User: What is the target?

Model: It is PqqD, coenzyme PQQ synthesis protein D, from Bacillota. The sequence used here may be one domain of the protein.

User: Here is the target sequence: MLDLTKKFQLKEEIVLRKIDSKCWALNIENGNQYRLNEVSYLILDSFRDASTVEEMIAIVKKEYAVDKERLIADCSLMIQTAVDKNILKEV

The starting binder is this nanobody: QVQLQESGGGLVQAGGSLRLSCAASGRTSGLSAMAWFRQTPGKEREFVAAISLSRGSTLYADSVKGRLTISRGNAKNTVSLQMNVLKPDDTAVYYCAAGELTDAGRTPYWGQGTQVTVSS

Folding the sequences together gives this model.
């Protein structure tokens, strides 16, 4: 199982918005709202189209000067948290 | 706050198996995912596996796929790491971590770690 090649996609009912310098994920079907920091917003935004974990990492590293291994560690919980809340789906 | 307690570490021969557990306590109602990391002296912590608590979706590091399995435990907010076909390279302190989405920028909660030692 090559998990860097696992694909995820933002659920179609999820809208990403920046409002008054704050980042949000909004579920337009049930009204749930999730406050995000900027890194989490970028991670979710990178999954608008079905993308692998590795592809997401490449996008995030363009915006943040962070070690690849550190980014993998930091985002892995975030990805599973987003799946848990039905924000991302594995495809 | 959330407190994480790891258990199940120890000494095991190469080729053997070990099962780690982690239980979350405290203000756990917002937890969405849990994970295992490991660290050897002089190196940074390395991701091992993560799981969604409500959905069971998993992610694994390539270095451990096929040998280590993360699963949800019987008790709420408990996860385990089944470790099979252990190698000396699996020797490390294993840390449990937990995360919430509503504060996605926060540092995850961490346990104190449990030592796993694999002898050849």
């Amino acid at each position: 199982m090559l998990d860097l090649t696992k694909k995820f996609q933002l659920k179609e009912e999820i809208v990403l918005r920046k409002i008054d310098s704050k980042c949000w994920a909004l579920n337009i079907e049930n009204g749930n709202q999730y406050r995000l920091n900027e890194v989490s917003y970028l991670i979710l935004d990178s999954f608008r189209d079905a993308s692998t974990v590795e592809e997401m990492i490449a996008i995030v590293k363009k915006e943040y000067a962070v070690d690849k291994e550190r980014l993998i560690a930091d985002c892995s919980l975030m990805i599973q948290t987003a799946v848990d809340k039905n924000i991302l789906k594995e495809v | 706050q959330v407190q994480l307690q790891e258990s199940g570490g120890g000494l095991v021969q190469a080729g053997g198996s070990l099962r780690l557990s982690c239980a979350a306590s405290g203000r756990t109602s917002g937890l969405s995912a849990m994970a295992w990391f490991r660290q050897t002296p002089g190196k940074e912590r390395e991701f091992v596996a993560a799981i969604s608590l409500s959905r069971g979706s998993t992610l694994y590091a390539d270095s451990v796929k096929g040998r280590l399995t993360i699963s949800r435990g019987n008790a709420k907010n408990t996860v385990s790491l089944q470790m099979n076909v252990l190698k000396p390279d699996d020797t490390a302190v294993y840390y449990c971590a937990a995360g919430e989405l509503t504060d996605a920028g926060r540092t995850p909660y961490w346990g104190q770690g449990t030592q796993v030692t694999v002898s050849s």

Where does it sit?

Model: Mainly against a helical stretch of the target from I72 to K85, with further contacts near the N-terminus and at Y34. Both the CDR loops and the framework of the nanobody take part. Numbering runs sequentially along each chain, without an antibody scheme.

All structures and effects here are computed predictions, and none has been confirmed by experiment. Each candidate carries one or more swaps in the binder and is compared with the template, meaning the best design so far.

User: What does T102D do in CDR3?

Model: Predicted binding is stronger, so this candidate becomes the template. Threonine only grazes the target's R35, and so does aspartate. A negative charge near that arginine may help, but no salt bridge appears, and the contacts leave the gain unexplained.

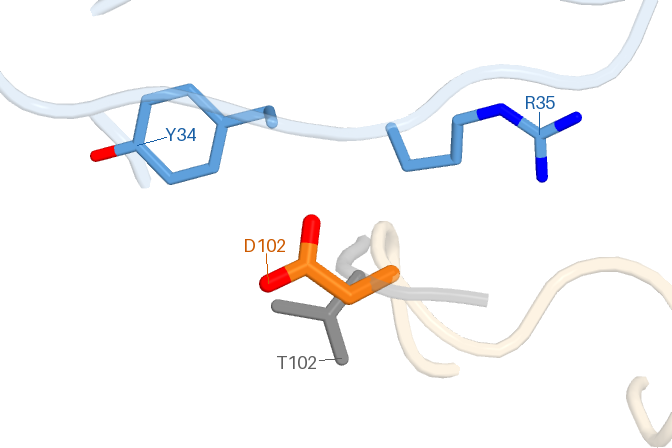
T102D near the target's Y34 and R35, with the old side chain gray, the new one orange and target residues blue. Each close-up shows one of several predicted models, with close polar atoms joined by dashes; the description keeps to bonds found in a majority of the models.

User: What about A35V+L101V+T107D?

Model: Predicted binding is far weaker, and the binder has no reliable placement. In the template, A35 of CDR1 rests on the target's L77, while L101 of CDR3 packs against Y34, L36, M78 and K85. T107 makes no lasting contact. Valine could crowd the first spot or underfill the second, but the effects cannot be separated.

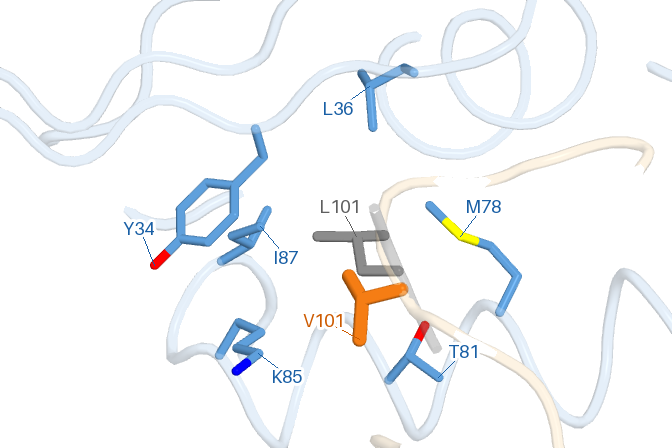
L101V, overlaid on the earlier pose, among the target's Y34, L36, M78 and K85.

User: How does G99P fare in CDR3?

Model: It makes predicted binding much weaker. G99 lies at the edge of contact with the target's L77 and T81, and with proline the model finds no convincing complex. The loop may need glycine's small size or its freedom to adopt unusual backbone angles.

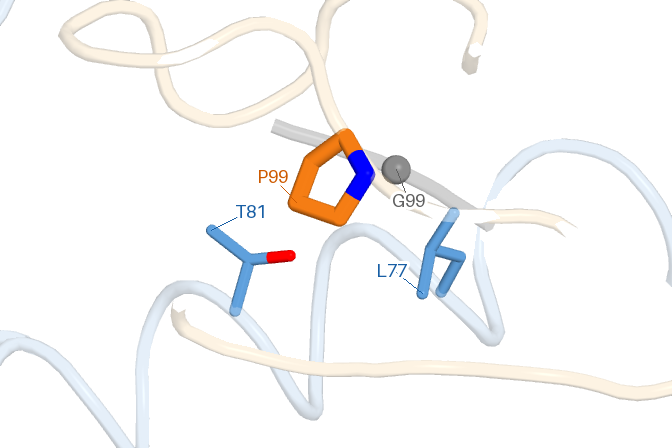
G99P beside the target's L77 and T81.

User: And S52I+S54F+A98K?

Model: Far weaker binding is predicted, with no dependable pose. The CDR2 serines S52 and S54 both hydrogen-bond to the target's D84, and S52 also packs on Q80. Isoleucine and phenylalanine lack the hydroxyl that suits a carboxylate, which is a plausible cost. Lysine also adds bulk and charge where A98 of CDR3 brushes the target's L77, so no single swap can be blamed.

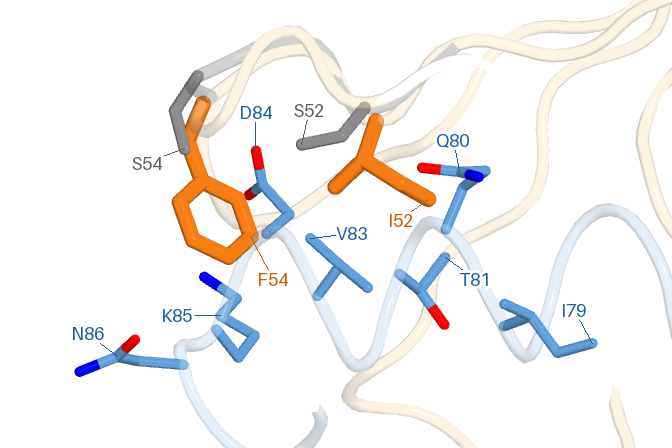
S52I+S54F, overlaid on the earlier pose, near the target's Q80 and D84.

User: What happens with T58F in CDR2?

Model: Predicted binding becomes much weaker, and the binder's position is uncertain. T58 hydrogen-bonds to the target's K6 through its backbone. Phenylalanine could in principle do the same, so the trouble may be indirect, with threonine helping to hold this stretch in shape.

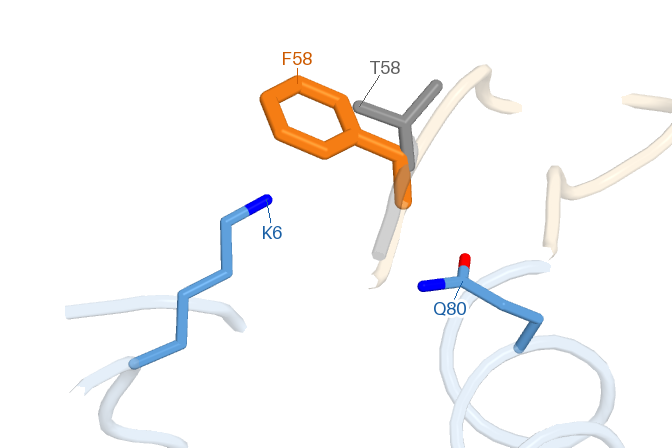
T58F, overlaid on the earlier pose, near the target's K6 and Q80.

User: What does its neighbor do with S57L?

Model: This candidate is predicted to bind far more weakly. S57 hydrogen-bonds to the target's Q80, which a leucine side chain cannot do, and no trustworthy pose emerges. The spot may call for a small polar group.

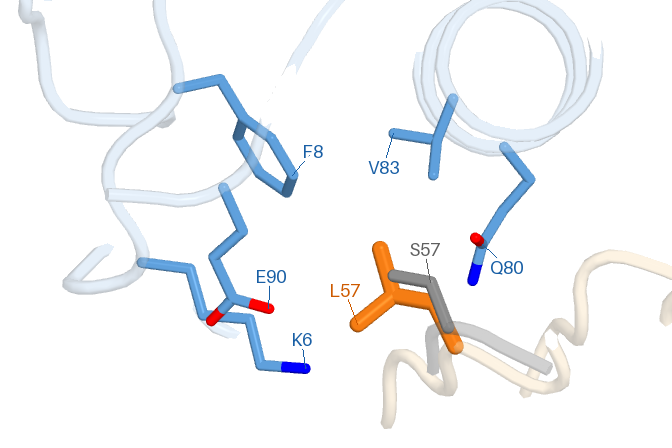
S57L near the target's K6, F8, Q80 and E90.

User: And S57R at the same position?

Model: Predicted binding is again far weaker, without a settled arrangement. Arginine can donate hydrogen bonds, but it is much longer than serine. Taken with leucine, this suggests that the contact with the target's Q80 needs a short side chain as well as a polar one.

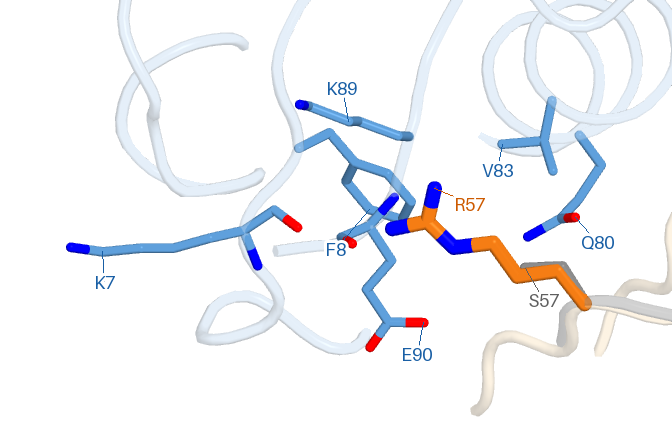
S57R, overlaid on the earlier pose, near the target's Q80, V83 and E90.

User: What about I51V in CDR2?

Model: The prediction is weaker binding, though the drop is less severe. I51 hardly meets the target's Q80, yet losing a single carbon leaves the pose in doubt. The contacts do not explain this, and isoleucine may instead support the loop from inside the nanobody.

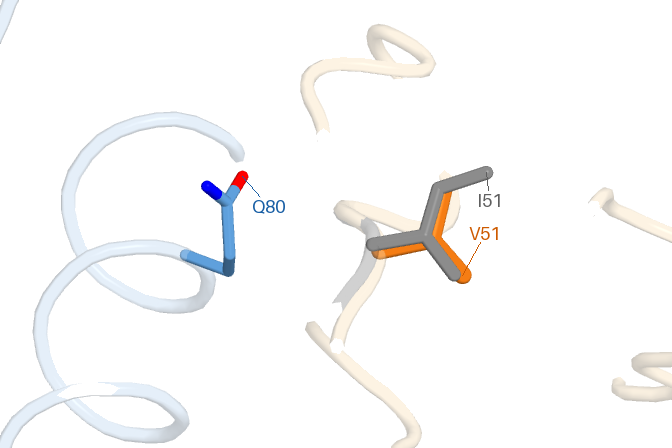
I51V near the target's Q80.

User: How does L101S do in CDR3?

Model: Much weaker predicted binding follows, and the model cannot place the binder with confidence. Serine is too short and polar to reproduce leucine's packing against the target's Y34, L36, M78 and K85. As a lone swap, it supports the idea that this largely hydrophobic patch needs a sizable nonpolar partner.

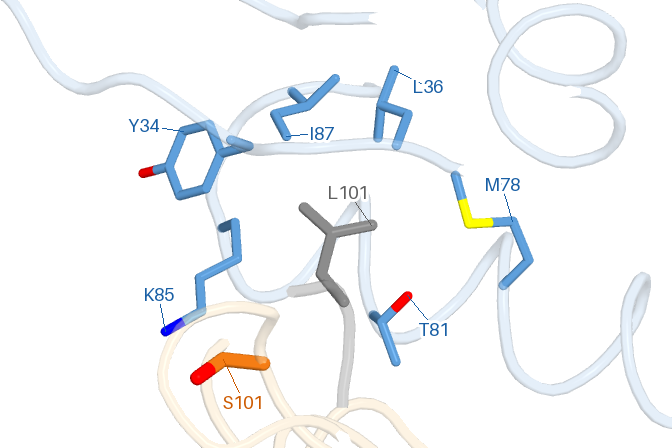
L101S, overlaid on the earlier pose, among the target's Y34, L36, M78 and K85.

User: And E100V, next door?

Model: Predicted binding is weaker. E100 only skims the target's T81, and the valine candidate has no well-defined pose. So light a contact says little about the cause, though a beta-branched residue might alter the shape of CDR3.

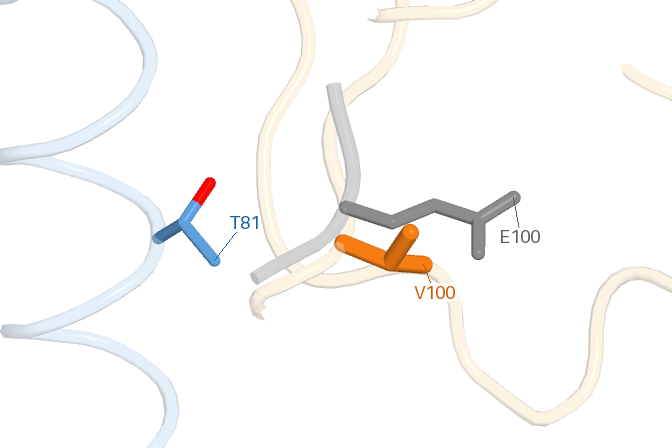
E100V beside the target's T81.

User: What does A50T do at the start of CDR2?

Model: It leaves predicted binding far weaker, with no credible placement. A50 faces the target's S76 and Q80, just within reach. Threonine adds a branch close to the backbone, for which there may be no room against the helix.

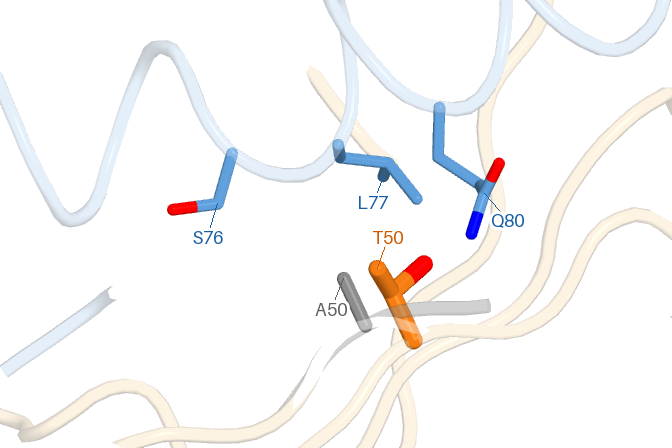
A50T facing the target's S76, L77 and Q80.

User: What about R106F in CDR3?

Model: Predicted binding is far stronger, and this candidate becomes the template, keeping T102D. Arginine has no steady partner on the target, whereas phenylalanine packs against L77, M78 and T81. Covering that mostly nonpolar face of the helix with an aromatic ring probably explains the gain.

Other contacts shift too. The binder's S32 gains a hydrogen bond to D84, F47 packs on I72, and A50 packs on Q80. Meanwhile S52 leaves Q80, P108 leaves L77, and S54 loses its bond to the backbone of D84.

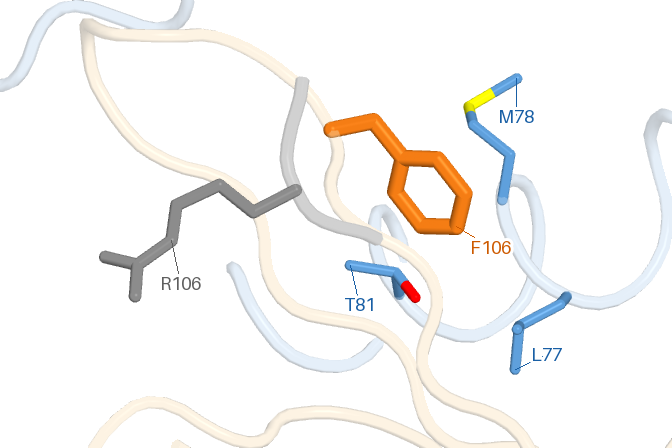
R106F against the target's L77, M78 and T81, with the old binder overlaid on the new pose.

User: How does L53F+R55Y+L101E fare?

Model: Binding is predicted to be much weaker, and no clear pose remains. In CDR2, L53 bonds to the target's D84 through its backbone, while R55 packs along V83, D84 and N86 and hydrogen-bonds to N86 and the V83 backbone. Tyrosine may be too rigid to follow that path. Glutamate also puts a charge where L101 packs on the target's Y34. Any of these swaps could contribute.

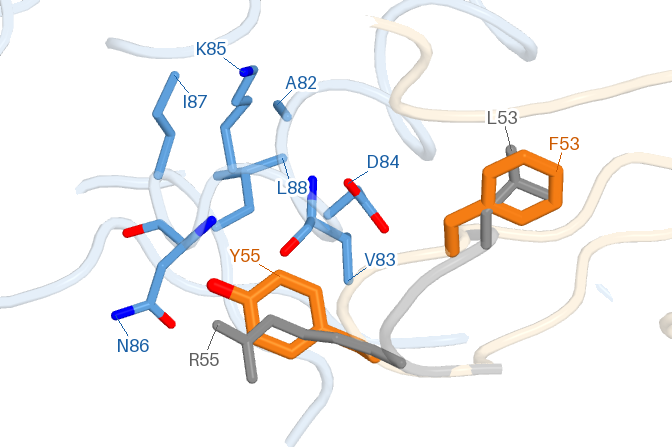
L53F+R55Y, overlaid on the earlier pose, near the target's V83, D84 and N86.

User: And S54R+R55K+A104S?

Model: Predicted binding comes out stronger, and all three swaps enter the template. R54 keeps the backbone hydrogen bond to the target's D84 and trades serine's side-chain bond for packing and a salt bridge, although it also nears the like-charged K85. K55 still packs on V83 and bonds to N86, but gives up arginine's other contacts. In CDR3, S104 grazes the target's R35 just as alanine does. The salt bridge is an attractive explanation, but no candidate isolates it.

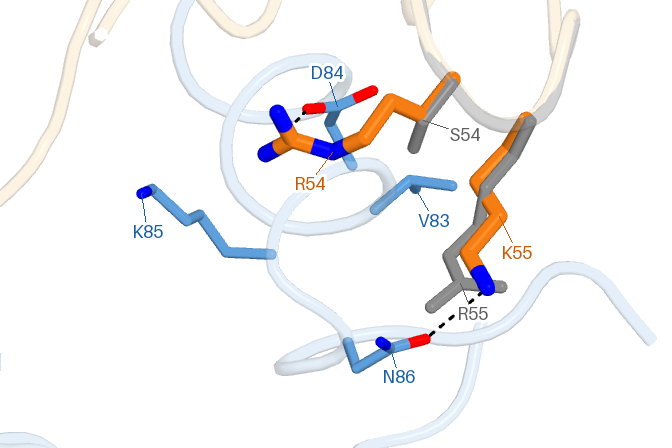
S54R+R55K beside the target's V83, D84, K85 and N86.

User: What happens with G99Q?

Model: Far weaker binding is predicted. Where glycine sits lightly by the target's L77 and T81, glutamine packs on V15, outside the original site. The framework's F37 and F47 also lose their packing on the target's A73 and I72, and R54 moves away from K85. The binder appears displaced, which, like the proline result, suggests that this position needs glycine's compactness or flexibility.

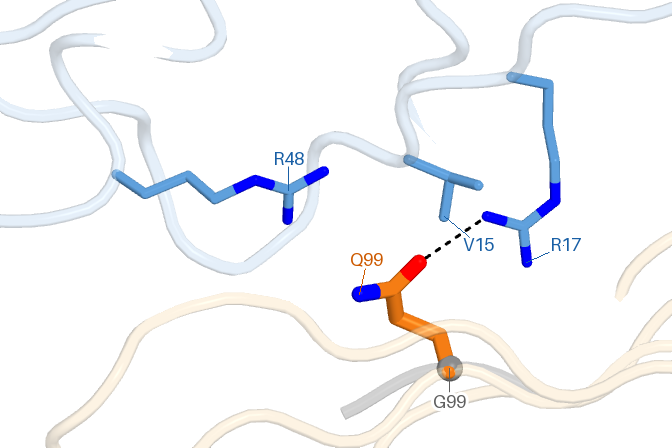
G99Q near the target's V15, R17 and R48, with the old binder overlaid on the new pose.

User: What about L31R+T58G+G105N?

Model: Predicted binding is much weaker, with an unresolved pose. In this template T58 bonds to the target's K6 through both backbone and side chain, and glycine removes the hydroxyl and may loosen the backbone. L31 of CDR1 and G105 of CDR3 only brush the target's D84 and R35, respectively. T58G is a suspect, given the T58F result, but the other swaps may matter too.

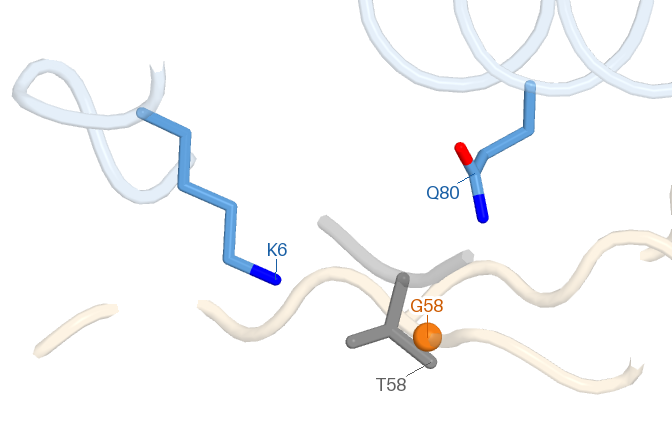
T58G near the target's K6 and Q80.

User: How does R54S+S104L+F106L do?

Model: The candidate has far weaker predicted binding and no secure placement. Serine gives up the salt bridge to the target's D84, though earlier templates hold their pose with serine there. L106 stays hydrophobic but lacks the broad ring that covers L77, M78 and T81, and L104 adds bulk where serine scarcely reaches the target's R35. Their shares of the loss are unknown.

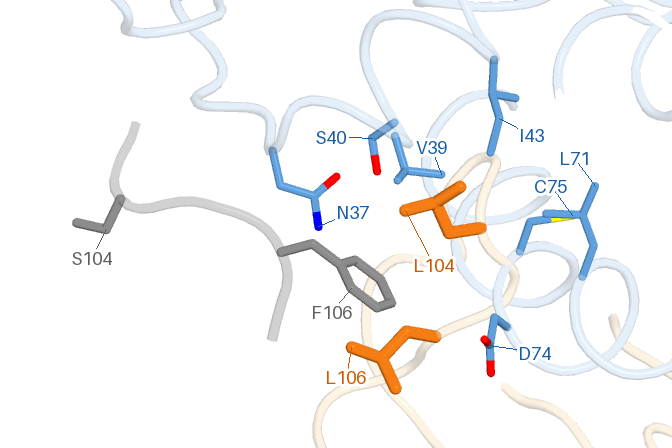
S104L+F106L, overlaid on the earlier pose, near the target's N37, V39, L71 and D74.

User: And S52D+A98V+G99R?

Model: Predicted binding turns far weaker, and the model settles on no reliable complex. Aspartate replaces the hydrogen bond from S52 to the target's D84 with a likely charge repulsion. A98 lies close to the target's L77, and G99 to L77 and T81, so larger residues may crowd the helix. This fits the other G99 results without singling out a cause.

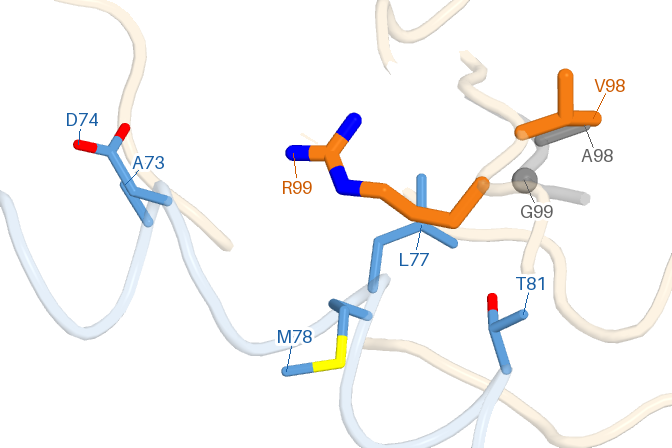
A98V+G99R, overlaid on the earlier pose, near the target's L77, M78 and T81.

User: Which design is best overall?

Model: The one carrying S54R+R55K+T102D+A104S+R106F. Its predicted binding is far stronger than that of the starting nanobody, and its modelled interface is confident.

Its sequence is: QVQLQESGGGLVQAGGSLRLSCAASGRTSGLSAMAWFRQTPGKEREFVAAISLRKGSTLYADSVKGRLTISRGNAKNTVSLQMNVLKPDDTAVYYCAAGELDDSGFTPYWGQGTQVTVSS

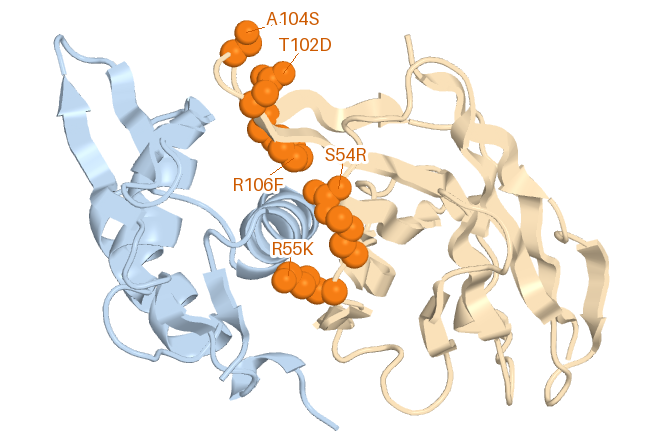
The final complex, with the target pale blue, the binder pale orange and side chains that differ from the start as orange spheres.

User: So what does this target want from a binder?

Model: The predictions favor hydrophobic cover for the target's L77, M78 and T81, best supplied here by the binder's F106, with L101 against Y34. The target's D84 suits hydrogen-bond donors and a positive charge, provided by S32, S52, R54 and the backbone of L53. Short polar side chains are favored at binder positions 57 and 58, facing Q80, E90 and K6.

Around that core, the binder's F37, F47 and L59 pack along the helix, E44 pairs with the target's R70, and D102 and D103 make backbone hydrogen bonds to R35 and Q33. These are modelled contacts whose individual importance is largely untested.

The predictions argue against replacing the binder's G99, enlarging A50 or S57, shortening I51, or putting valine at 100, phenylalanine at 58 or a small polar residue at 101. Less certainly, they disfavor an acidic or nonpolar residue at 52, opposite D84. Added hydrophobic bulk is favored where it meets a nonpolar patch, as at 106, while the positions lying close against the helix are best kept small.